Design review of a minibinder against a Bacillales phosphoesterase

The binder covers an exposed strand edge on a phosphoesterase from Bacillales, together with the loops and the stretch of helix around it. Every structure and outcome here comes from computational prediction, and none has been measured in an experiment.

Target sequence: MKLVIMSDTHGNTTLIEQIKEQYADATFIHCGDSELQHNMSVLEDIHIVRGNCDMDCELPDEKVIELGQTKILVVHGHYHHVDRTPLNLVYRAKELGATIVCFGHTHIAGAEWIDDVLLINPGSLTSSRSAYKESYAVAVYEEQWHVQFINVNGEKKR

Starting binder, 88 residues: MSPDEYLAAAQLDKISDEVKYVDVDIEDDPELNVYNIELKFRDGGHKRTIIFQIDKDDPFAVEFQDEIKRLLRRRGIKFRVNTRRKRQ

Folding the sequences together gives this model.
Amino acid sequence: MKLVIMSDTHGNTTLIEQIKEQYADATFIHCGDSELQHNMSVLEDIHIVRGNCDMDCELPDEKVIELGQTKILVVHGHYHHVDRTPLNLVYRAKELGATIVCFGHTHIAGAEWIDDVLLINPGSLTSSRSAYKESYAVAVYEEQWHVQFINVNGEKKR
Amino acid sequence: MSPDEYLAAAQLDKISDEVKYVDVDIEDDPELNVYNIELKFRDGGHKRTIIFQIDKDDPFAVEFQDEIKRLLRRRGIKFRVNTRRKRQ
């Protein structure tokens, strides 16, 4: 299983399309603040949620993805106060039986386990606040989940 | 990136001042040419593991263990470092 996770793209479509073209057998996730319309072709086959900068109310506030026995929660995180604490994400995931949460909002790439929940923030493709600069995440399951952060120009991150 | 920038990207500031002990697990992955690093601790009744990796070709890769130890010592956090090689 492979997840390709992006967020906070703020109107950019070119980068989303470039990433979709690089990955053939992946589940594509966008954690919000796309500033796009829900029916745009660039968003086809992407699991996307609404962020705080999104005007289109047809975008959902949350999505649950089921891949085999794994449930994945996708939220932007602005309603969950992710800038203050990750714990509201963990509580929501436990309510839903999700073991992975993909989120955005902070523009800060990172991954952590809290209890049995894996939290992944891919950072921002366009306006990163992390030292890794503009990034997205690739998560692969091989006996366990492995998370990599990829710079927009394809360079690996620490 | 400077050592401080790498350690910020590893989000060590998420480790609260109430944390007394951190396990540092380092996995050498020769296939991907990286070190996979897990910082394991308990905070507020929760088990937490911060995950990051360092490209072995990055200049910081030689010094990263010493920098992590130094920052944990500066904060008064006890730690143990465990290193292993990933098998395929």

At the start, the binder's third strand pairs with the target from Ala111 to Asp115, and its first helix lies near the target's Ala109 and Tyr132. Each trial is compared with the parent sequence, meaning the best design up to that point.

Trial 1 puts F52M in the binder, which is likely on par with the parent sequence. Phe52, on the third strand, only grazes the target's Tyr132 and Arg158, and methionine finds no lasting contact. The binder shifts, bringing its Pro3 and Leu7 against Tyr132. The ring appears dispensable, but the change is not kept.

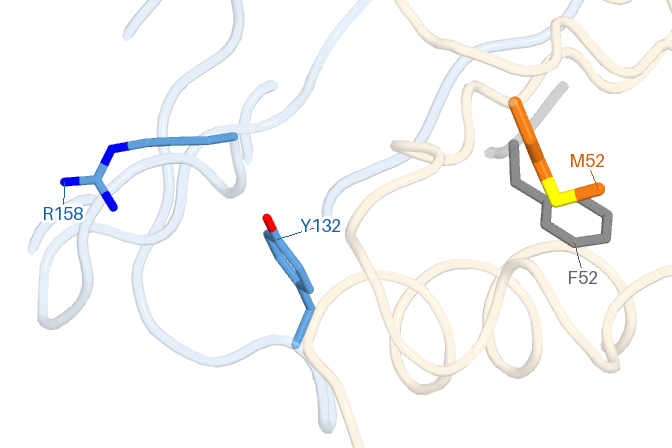
F52M near the target's Tyr132 and Arg158, with the old side chain in gray, the new one in orange and target residues in blue. The close-ups each come from a single predicted structure, whose polar contacts are dashed; a bond that most other predictions lack is treated as absent in the text.

If the binder is edited by H46K in trial 2, it is predicted to bind about as strongly. His46, on the same strand, rests on the target's Leu87, Ile114 and Asp115 and hydrogen-bonds to Asp115. In a shifted pose, lysine keeps the Leu87 contact and forms a salt bridge with Asp115, but approaches the target's positive Lys94. Attraction and repulsion may cancel, and histidine stays.

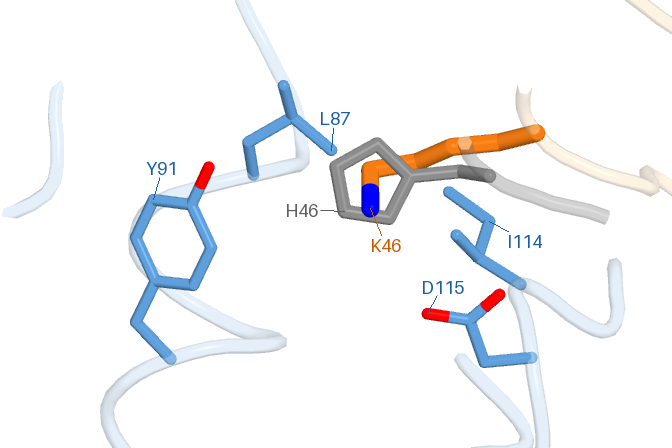
H46K with the target's Leu87, Tyr91, Ile114 and Asp115.

The K47R mutation of trial 3 boosts predicted affinity. Both residues hydrogen-bond to the target's Asp115 through their backbone, so the local contacts do not explain the gain. It may come from the accompanying shift, in which the binder's Asp4 forms a salt bridge with the target's Lys156 and its Leu7 meets Tyr132. This becomes the parent sequence.

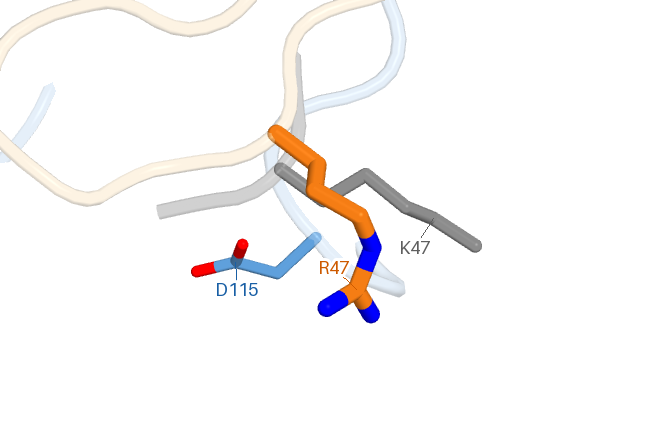
K47R beside the target's Asp115.

In trial 4, the R48E variant is expected to lose a great deal of affinity. Arg48, on the pairing strand, forms a salt bridge with the target's Glu112 and lies against Ile114. Glutamate still touches Ile114 but sets a negative charge beside Glu112, and the binder's Asp4 lets go of Lys156. Turning attraction into repulsion is the likely cost, and arginine is retained.

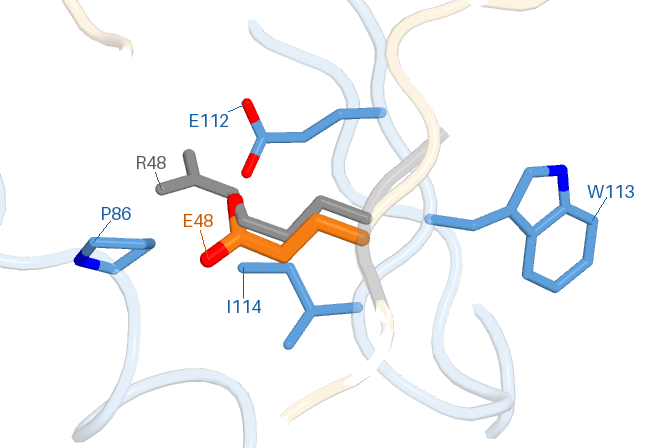
R48E with the target's Pro86, Glu112, Trp113 and Ile114.

With T49L in place for trial 5, the modelled binder engages the target far worse. Threonine and leucine both contact the target's Trp113 and pair with its backbone, although the pose moves. The contacts offer no clear explanation; perhaps the smaller, beta-branched threonine suits this strand better. The change is dropped.

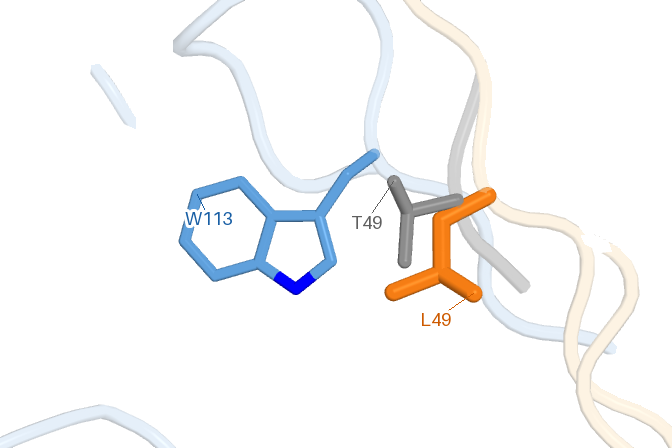
T49L against the target's Trp113.

Trial 6, Q11P, likely gives a poorer binder than the parent sequence. Gln11, in the first helix, hydrogen-bonds to the backbone of the target's Ala109, whereas proline merely brushes Tyr132. The link from the binder's Asp4 to Lys156 also goes. Proline cannot donate a hydrogen bond and tends to bend helices, and either could matter. Glutamine stays.

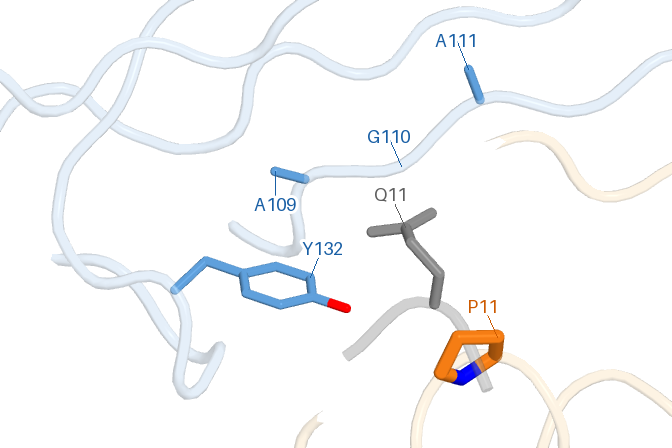
Q11P with the target's Ala109, Gly110, Ala111 and Tyr132.

Edited by K14Q in trial 7, the binder is predicted to bind more strongly. Lys14, in the first helix, lightly touches the target's Gly110 and Ala111, and glutamine sits just as lightly by Ile108, Ala109 and Gly110. A neutral side chain may suit this uncharged patch, though the contacts do not establish that. The bridge from the binder's Asp4 to Lys156 disappears here too, so it seems inessential. K14Q joins the parent sequence.

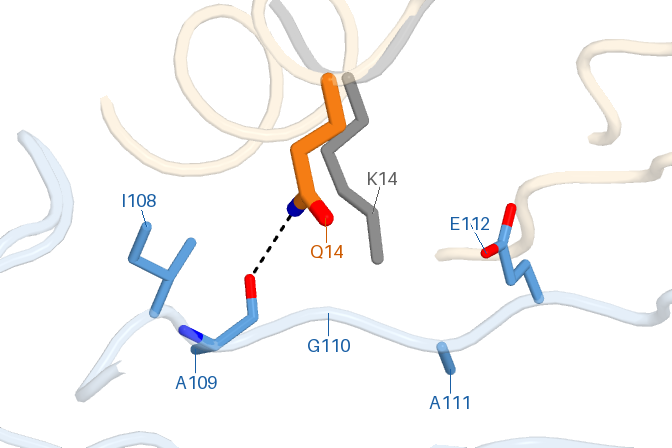
K14Q near the target's Ile108 through Glu112.

Trial 8 combines H46Y and R85V, which together leave predicted affinity about the same. Tyr46 keeps histidine's packing on the target's Leu87 and Ile114 but hydrogen-bonds to Tyr91 in place of Asp115, plausibly an even trade. Position 85, on the binder's fourth strand, has no stable target contact before or after. Neither change is kept.

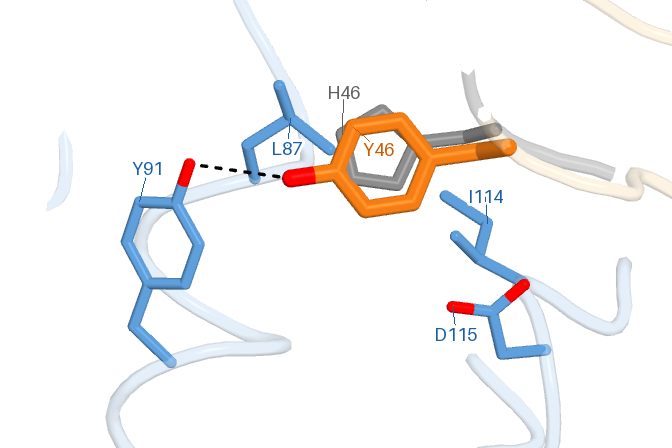
H46Y with the target's Leu87, Tyr91, Ile114 and Asp115.

The D4S variant of trial 9 is expected to lose affinity. Neither aspartate nor serine at this spot in the first helix holds a contact with the target, and the binder's Leu7 and Gln11 actually gain contacts along the target's Ala109 to Ala111. The contacts leave the loss unexplained, and Asp4 remains.

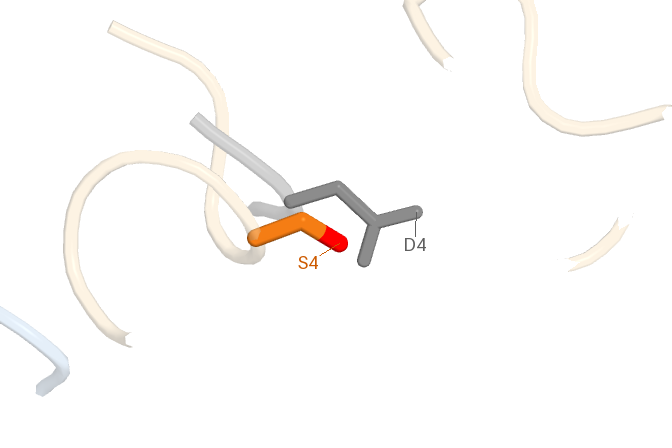
D4S, with no target residue close enough to be drawn.

With H46Y and T83K in place for trial 10, predicted engagement is worse. Tyr46 again trades the target's Asp115 for Tyr91, and position 83, on the fourth strand, stays clear of the target as either residue. The binder's first helix gains contacts while its Ile51 leaves the target's Trp113. Since H46Y was tolerated alongside R85V, T83K is a suspect, but neither is tested alone. Both are discarded.

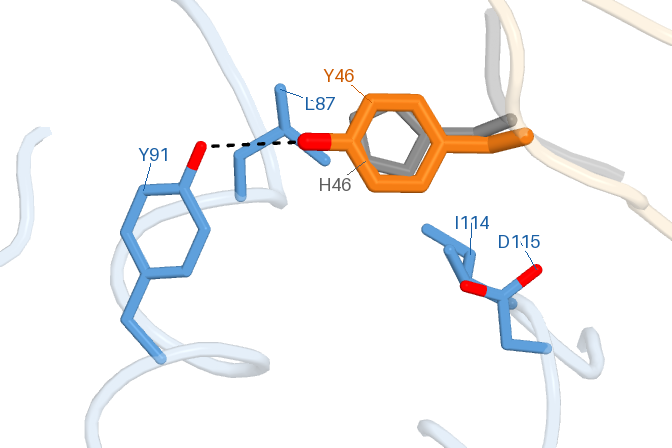
H46Y in this second pairing, with the target's Leu87, Tyr91, Ile114 and Asp115.

Trial 11 brings Y6H and I50K, likely making a better binder than the parent sequence. His6, in the first helix, lies against the target's Ala131 and Tyr132 as tyrosine did. On the pairing strand, Lys50 keeps isoleucine's packing on the target's Glu112 and adds a salt bridge. As the pose shifts, the binder's Pro3 settles on Tyr132 and Lys133 and its Asp4 pairs with Lys133, while its Leu7 leaves Tyr132 and Phe149. The charge pair with Glu112 is a plausible contributor, but the two changes cannot be separated. Both are carried forward.

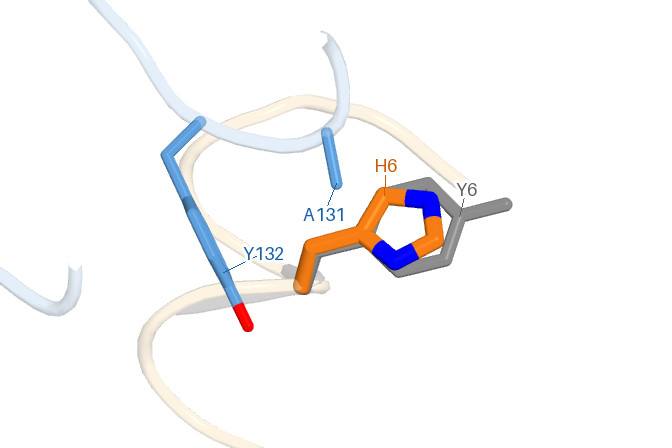
Y6H with the target's Ala131 and Tyr132, the old binder laid onto the new pose.

If the binder takes I51P in trial 12, it is predicted to bind far less strongly. Ile51 rests on the target's Ala111 and pairs with its backbone. With proline, no reliable bound arrangement emerges. Proline lacks the backbone NH and fits strands poorly, so it probably disrupts the pairing. Isoleucine stays.

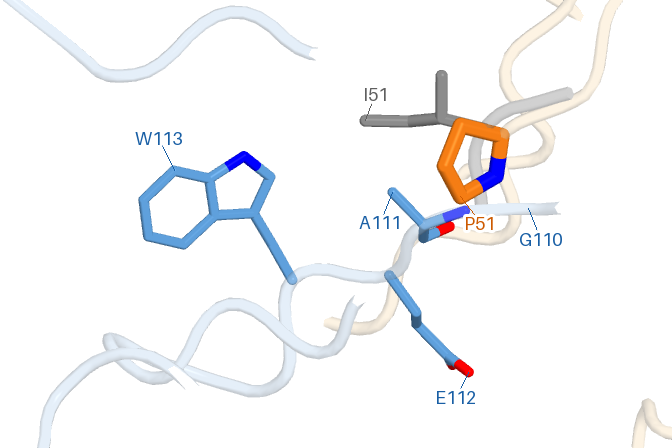
I51P by the target's Gly110 through Trp113, the variant laid onto the earlier design's pose.

The L32N mutation of trial 13 spares predicted affinity. This binder loop residue exchanges packing against the target's Gln148 for a hydrogen bond to it, while the binder's His46 loses its packing on Asp115. Either kind of contact seems to serve at Gln148, and the parent sequence is unchanged.

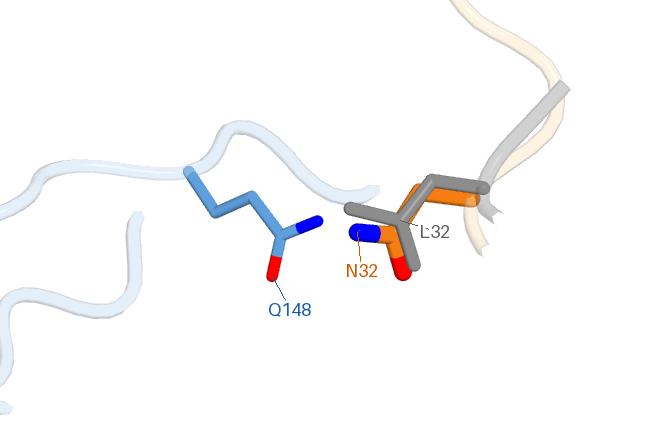
L32N beside the target's Gln148.

In trial 14, the D58L variant is expected to lose much of its affinity. Asp58, in a binder loop, lies against the target's Lys133 and forms a salt bridge with it, while leucine makes no lasting contact. The binder's Asp4 also loses its bridge to Lys133, and its Pro3 and His6 leave Tyr132, although Leu7 returns there. This wider loosening may explain the size of the drop. Aspartate is retained.

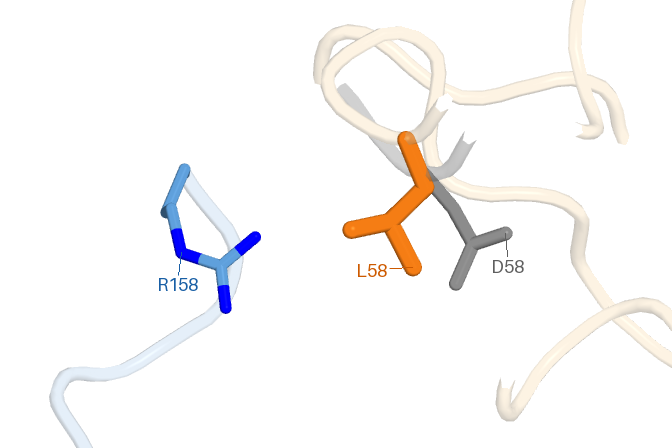
D58L with the target's Arg158, the old binder laid onto the new pose.

With K50Y in place for trial 15, the modelled target is engaged worse. Tyrosine still touches the target's Glu112 but cannot form lysine's salt bridge. The binder shifts, its Pro3 and Asp4 leaving Lys133 and its Leu7 moving from Ile108 to Tyr132 and Phe149. This supports a role for positive charge at position 50, and lysine stays.

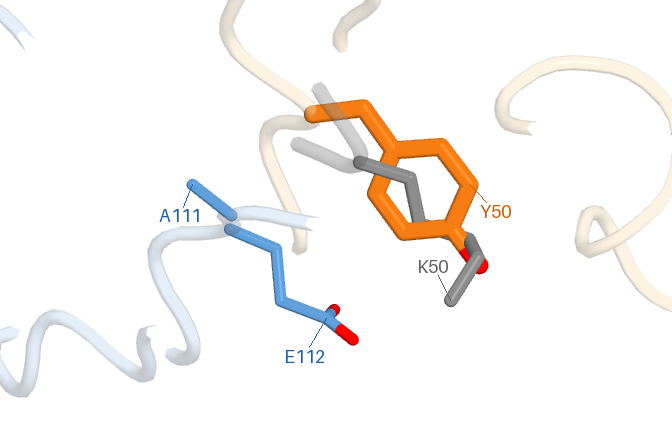
K50Y with the target's Ala111 and Glu112.

Trial 16, D4N, is likely on par with the parent sequence. Asparagine replaces the salt bridge to the target's Lys133 with a hydrogen bond. The binder's Asp58 also loses Lys133, but its Leu7 and the backbone of Gln53 pick that residue up. These contacts may compensate, which suggests that the large D58L loss involves more than a missing salt bridge. The change is not kept.

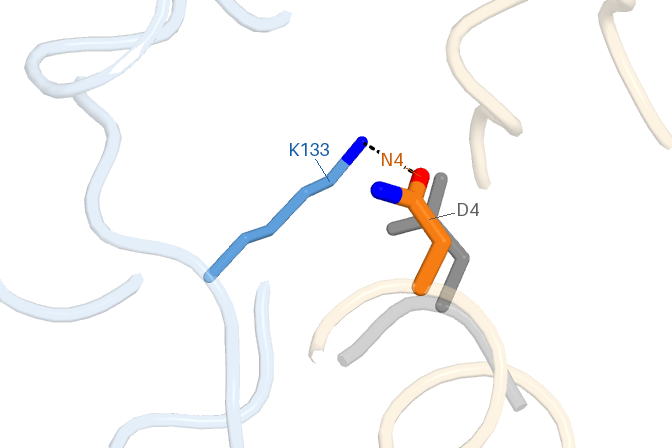
D4N beside the target's Lys133.

The best design is the one from trial 11, carrying Y6H, K14Q, K47R and I50K. It is predicted to bind far better than the starting binder, and its interface is modelled with confidence.

Final sequence: MSPDEHLAAAQLDQISDEVKYVDVDIEDDPELNVYNIELKFRDGGHRRTKIFQIDKDDPFAVEFQDEIKRLLRRRGIKFRVNTRRKRQ

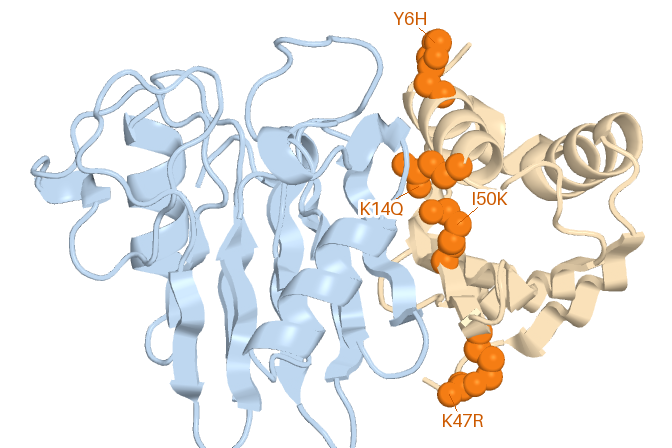
The whole final complex, with the target in pale blue, the binder in pale orange and side chains that differ from the start as orange spheres.

The predictions favor a binder whose residues 47, 49 and 51 pair backbone to backbone with the target's Asp115, Trp113 and Ala111. Along that strand they prefer arginine to lysine at 47, threonine to leucine at 49, and positive side chains at 48 and 50 facing the target's Glu112. In the binder's first helix, they favor Gln11 reaching the target's Ala109 backbone and neutral glutamine at 14, with Pro3, His6, Leu7 and Ala10 covering the surface around Ile108 and Tyr132. The target's Lys133 is met by the binder's Asp4, Asp55 and Asp58; asparagine also serves at 4, whereas serine fared worse in an earlier pose. Binder positions 32, 46 and 52 tolerate some variation. The predictions argue most strongly against proline in the pairing strand, a negative charge facing Glu112, and leucine at 49 or 58, and also against proline at 11 and tyrosine at 50.